# Editing a minibinder against the tasS carrier domain

The target was the carrier domain of the hybrid PKS-NRPS synthetase tasS from Hapsidospora irregularis.

Target sequence: EAIKVVFDTFVDRLKRILLMSATEVIDPMVSLVELGADSIMAVDVRGWFLKELDVDVPVLKILGPGETIALLVEEAVDKL

Starting binder: SNSAEDEVERDLLELDKELGWSELEATALQDPANVSDEQIDMIDAIIDAAAAQYPPETRERIEERKDAFLARLRELKAQ

Co-folded model of the target and the binder:
Amino acid sequence: EAIKVVFDTFVDRLKRILLMSATEVIDPMVSLVELGADSIMAVDVRGWFLKELDVDVPVLKILGPGETIALLVEEAVDKL
Amino acid sequence: SNSAEDEVERDLLELDKELGWSELEATALQDPANVSDEQIDMIDAIIDAAAAQYPPETRERIEERKDAFLARLRELKAQ
């Protein structure tokens, strides 16, 4: 439940950051790098987790090898 | 007492925690094939941007650590 709510909200945020349409489907098993995110966007994502969840997910974790969108959400929810 | 060297060490520890640098190093060096060249370039850029906030002596220490890490990672990927 919490994971689904956070995931859906995070995906909505990612679409805004990446200028994707609201109807586009994001595969939860892709990384932010695969979606075309850069270092500035990773900082934005860290800020979003801090503001919305009061959870610090460091920038190099967000861009880390093997870090999918699903894993990032799980890690953030685990820190709640 | 706070000496100039102690301030550098405190800054390095704070930067490490802020970026998640030690965890990244552990993960990347254990599975270097899973680190893309694009990710390496991004790591390089992020560390450089963060380092710009620090005095020259601290930036030199950050650069030394970054260069050693990235060189090691590239070496392991070439194997």

Every structure and outcome here was computed, so the verdicts reflect predicted interface quality rather than measured affinity.

## Mutant 1: W21I and N34E

The binder's W21, in helix 2, rested against target L60, and its loop residue N34 against target P65. With both replaced, predicted binding was greatly reduced. No reliable complex emerged. Losing the broad indole surface or placing a charge beside proline could each have been responsible.

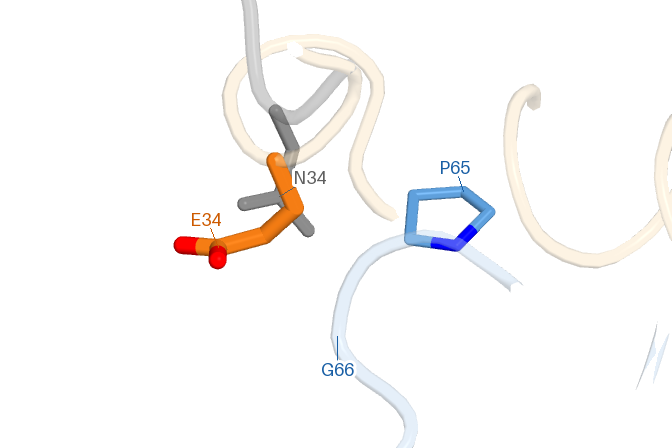
N34E near target P65 and G66, with the old side chain in gray, the new one in orange and target residues in blue. Each close-up shows one of several predicted models, with close polar atoms joined by dashes; the discussion ignores those that don't recur across predictions.

## Mutant 2: E18D

This edit shortened the helix 1 glutamate that formed a salt bridge with target R46. Predicted binding improved, making this the running best. D18 kept the salt bridge and added a backbone hydrogen bond to R46, perhaps because the shorter acid let the arginine approach the main chain.

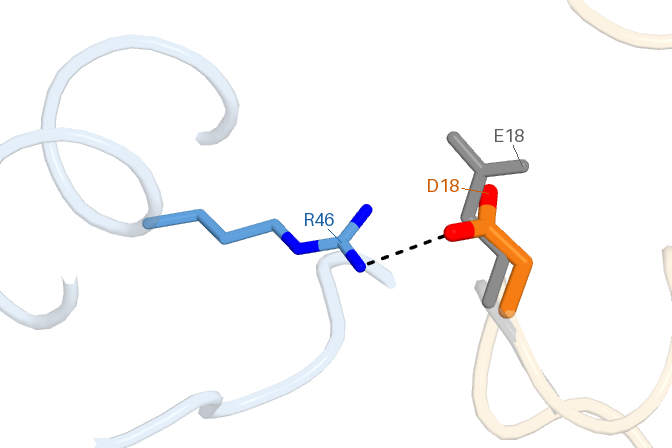
E18D beside target R46.

## Mutant 3: T27L

T27, in binder helix 2, only grazed target P65 in the running best. The leucine mutant scored below that design. L27 brushed target E67 instead, so the added hydrocarbon apparently found no nonpolar surface to cover.

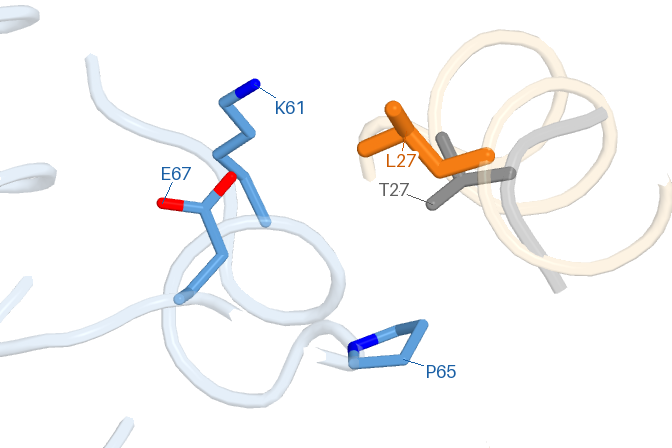
T27L with target K61, P65 and E67.

## Mutant 4: A28G and M42R

A28 in binder helix 2 made slight contact with target P65, while M42 in helix 3 lay against target V33, D38 and L63. The pair scored far below the running best. Its placement on the target was uncertain. Glycine may have loosened the helix, or arginine may have suited the partly hydrophobic site poorly.

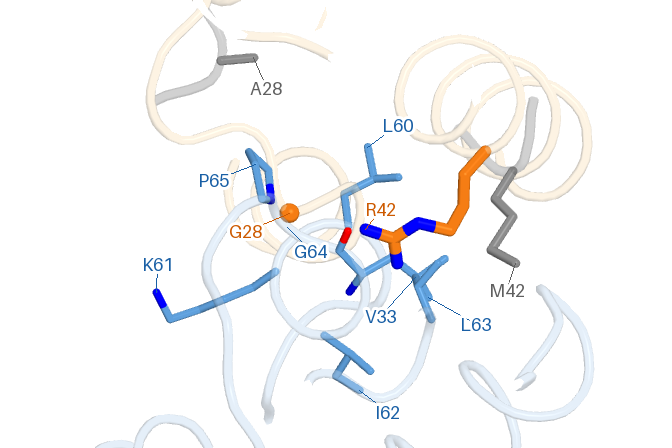
M42R and A28G overlaid on the earlier design's pose, with target residues including V33, L63 and P65.

## Mutant 5: D18Q

Binder D18 held target R46 through a salt bridge and a backbone hydrogen bond. Glutamine sharply reduced predicted binding and left no dependable binding mode. A neutral amide cannot form a salt bridge, and since the similarly sized glutamate had been tolerated, lost charge was the likely cause.

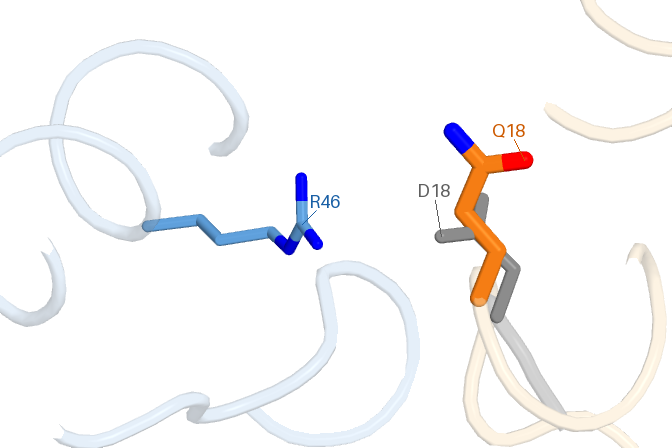
D18Q next to target R46.

## Mutant 6: A28L

Leucine replaced the small helix 2 alanine that just reached target P65. This mutant fell far below the running best, with no trustworthy docking. There may have been too little room for a large side chain.

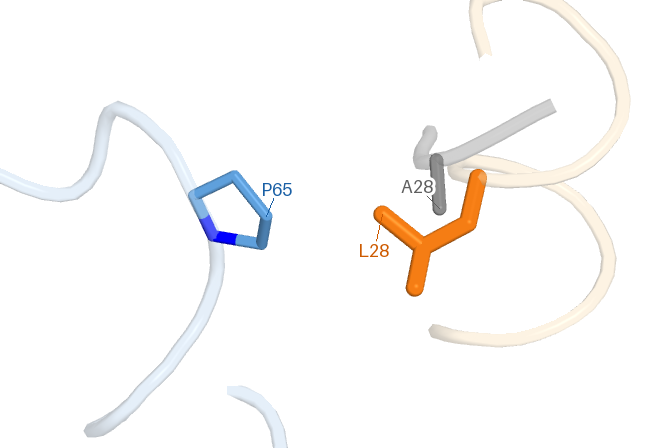
A28L near target P65.

## Mutant 7: A28I

The same alanine, lightly touching target P65, became a beta-branched isoleucine. Predicted binding was reduced. I28 made fuller contact with P65, but binder D18 lost its backbone hydrogen bond to target R46. Extra bulk plausibly shifted the binder, buying a local contact at the cost of a distant one.

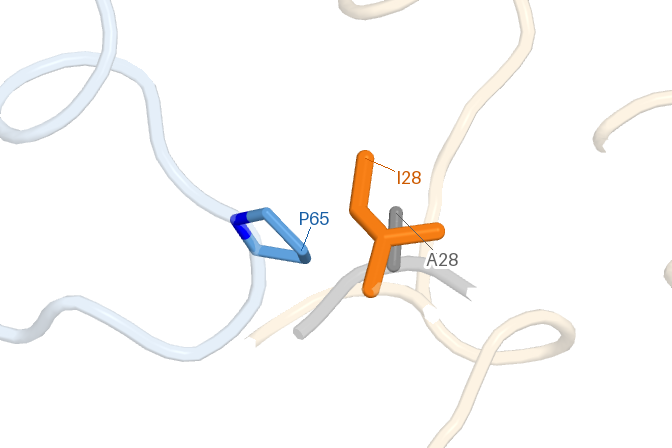
A28I near target P65.

## Mutant 8: N34F

The binder's loop residue N34 skimmed target P65 and G66. With phenylalanine there, the design scored below the running best. The ring only grazed P65, although binder E23 and T27 gained packing against target K61 and P65, respectively. These contacts did not explain the decline.

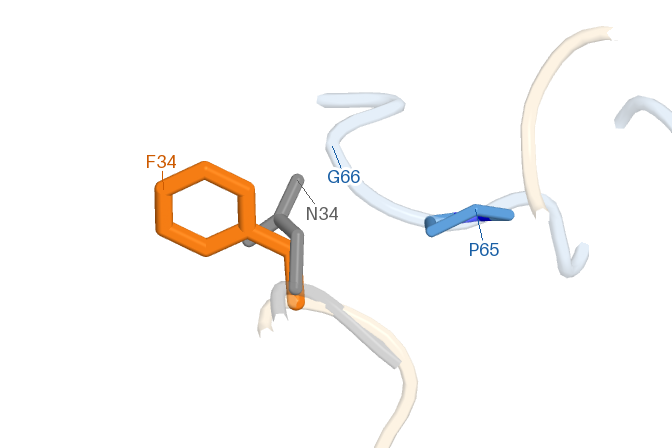
N34F with target P65 and G66.

## Mutant 9: L19Y and L24T

L19 in binder helix 1 pressed against target L60 and shared a main-chain hydrogen bond with it; L24 in helix 2 contacted target L60 and P65. Together, the edits greatly reduced predicted binding. The complex could not be modelled confidently. Tyrosine might have crowded the backbone pairing, though threonine's contribution could not be separated.

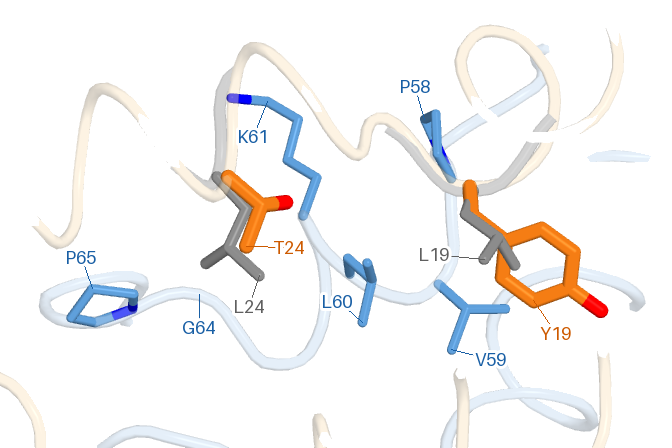
L19Y and L24T overlaid on the earlier design's pose, with target residues including V59, L60 and P65.

## Mutant 10: L24G and I46V

Both edits trimmed binder side chains: L24 lay against target L60 and P65, and I46, in helix 3, against target S39, V59, L60 and L63. The mutant scored above the running best and replaced it.

G24 kept only a faint contact with target L60, and V46 retained S39 and V59. Meanwhile, binder T27, D31 and N34 settled against target P65. Removing bulk may have let helix 2 and the following loop close around the proline, but neither edit was tested alone.

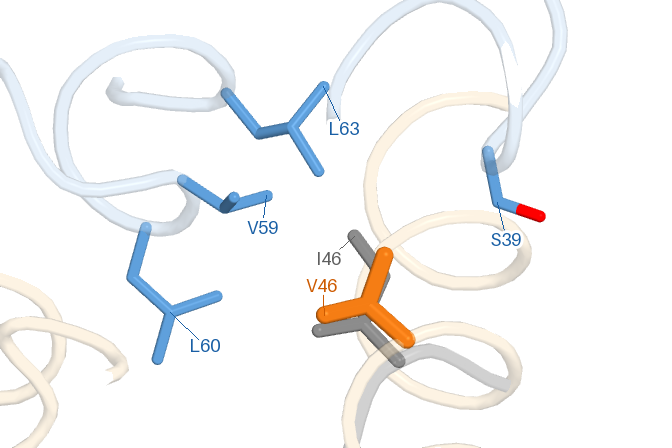
I46V with target S39, V59, L60 and L63.

## Mutant 11: V35I and M42K

V35 in the binder loop sat against target P65, and M42 covered target V33, A37, D38 and L63. Predicted binding dropped steeply, and no convincing arrangement was found. As with M42R, a positive charge may have been costly to bury despite nearby target D38, but both mutants carried a second edit.

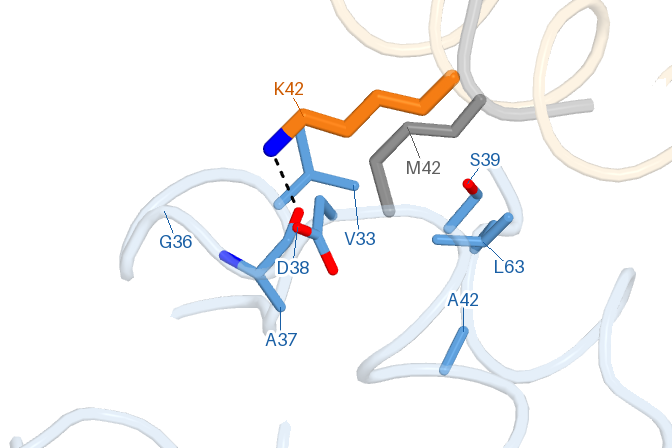
M42K among target residues including V33, A37, D38 and L63.

## Mutant 12: D31K

This edit reversed the charge of a binder loop residue resting on target P65. The result scored far below the running best and lacked a reliable interface. D31 had no salt bridge to the target to lose, so lysine perhaps disturbed the loop's shape or local electrostatics.

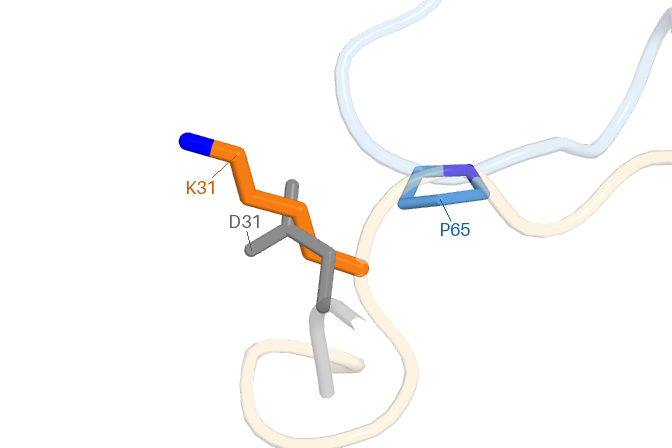
D31K overlaid on the earlier design's pose, beside target P65.

## Mutant 13: M42I

Isoleucine replaced the flexible helix 3 methionine spanning target V33, A37, D38 and L63. Predicted binding was improved, and the edit joined the running best. I42 kept V33, D38 and L63 while exchanging A37 for S39. A compact, branched hydrophobe probably filled this patch with less flexibility to surrender.

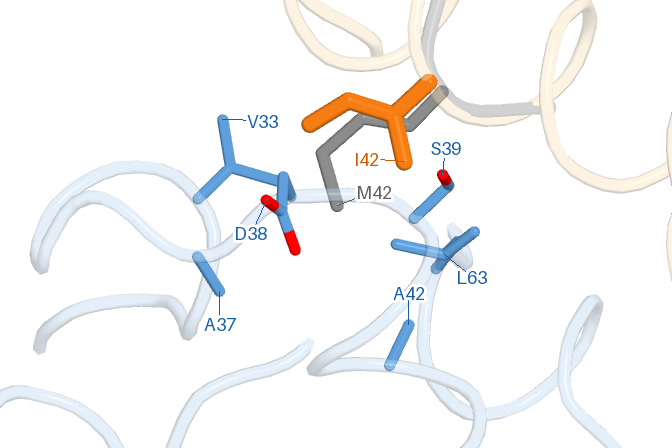
M42I among target residues including V33, D38, S39 and L63.

## Mutant 14: I43L and A45H

In binder helix 3, I43 nestled against target L60 and L63, while A45 scarcely reached target S39. Changing both greatly reduced predicted binding. The binder's position became uncertain. Altered branching could have spoiled the fit against the leucines, or histidine could have crowded the serine.

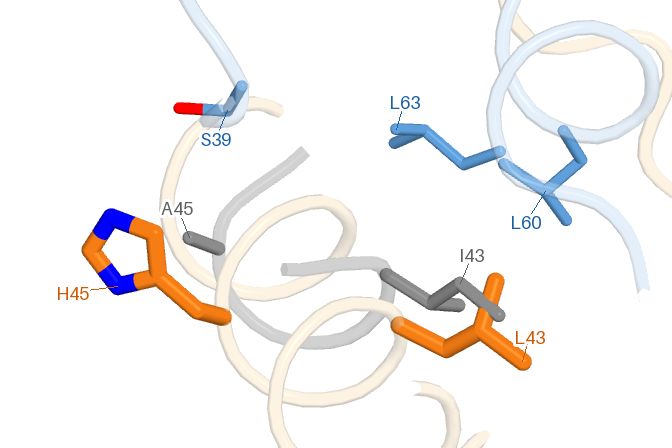
I43L and A45H with target S39, L60 and L63.

## Mutant 15: D18N and D31F

Two binder aspartates changed: D18, paired with target R46, and D31, lying against target P65. The mutant scored far below the running best, without a credible complex. Losing the salt bridge would fit the D18Q result, although the aromatic ring in the loop may also have contributed.

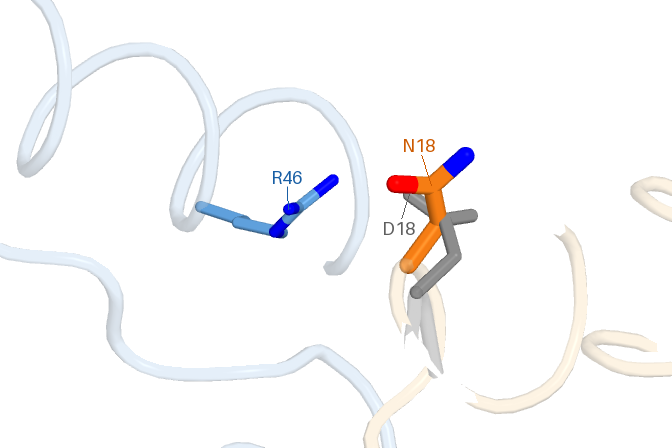
D18N beside target R46.

## Mutant 16: Q39G

Q39 in binder helix 3 leaned on target V33 and hydrogen-bonded to the backbone of target L63 and G64. Predicted binding was much reduced, and no dependable docking remained. Glycine has no side chain to supply such contacts, and it may also have weakened the helix.

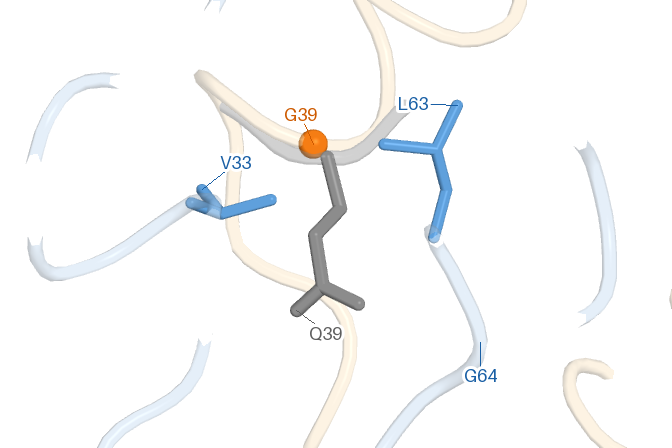
Q39G with target V33, L63 and G64.

## Mutant 17: D18Y and E38L

Binder D18 formed the salt bridge to target R46, and E38, in helix 3, contacted target V33. This combination landed far below the running best. Its interface could not be placed reliably. Removing the acid at position 18 was again a plausible cause, leaving the effect of E38L unknown.

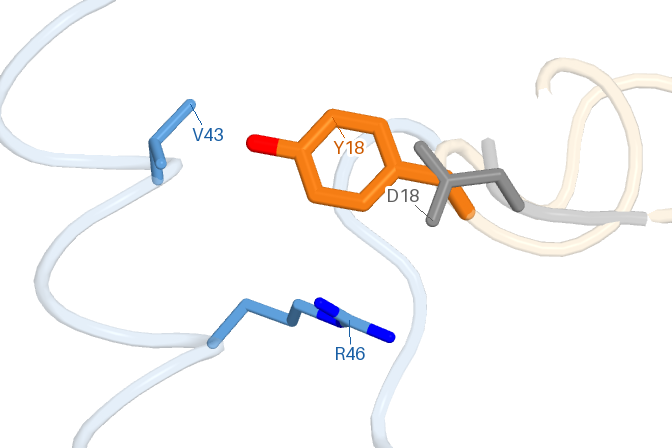
D18Y with target V43 and R46.

## The best design and what the predictions favored

Mutant 13 was the overall best. It carried E18D, L24G, M42I and I46V, scored far above the start and had a confidently predicted interface.

Final binder: SNSAEDEVERDLLELDKDLGWSEGEATALQDPANVSDEQIDIIDAVIDAAAAQYPPETRERIEERKDAFLARLRELKAQ

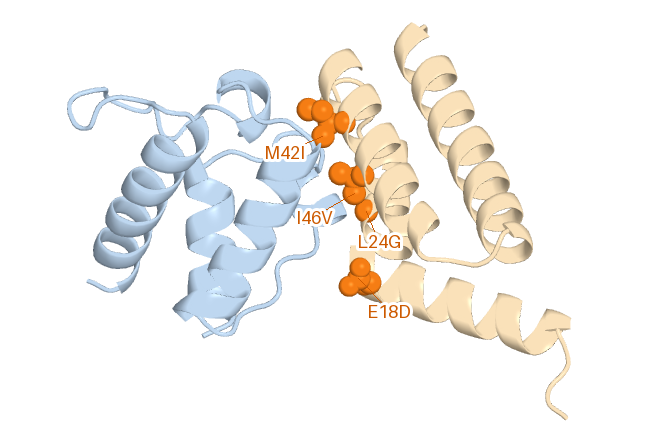
The whole final complex, with the target in pale blue, the binder in pale orange and side chains differing from the start as orange spheres.

The predictions favored an acid at binder position 18 facing target R46, with aspartate ahead of glutamate. Hydrophobic binder residues L19, W21 and I43 surrounded target L60, with L19 also pairing backbone to backbone. Binder T27, D31, N34 and V35 gathered around target P65, and N34 shared a main-chain hydrogen bond with target G66.

Along binder helix 3, the favored pattern was glutamine at 39 for hydrogen bonds to the target backbone, a compact hydrophobe at 42 against target V33 and L63, and valine at 46 when combined with glycine at 24 in helix 2.

The predictions argued against neutralizing binder position 18, putting large hydrophobes at 27, 28 or 34, placing lysine at 31 and stripping the side chain from 39. Positive charge at 42 also looked unfavorable, though it appeared only in double mutants.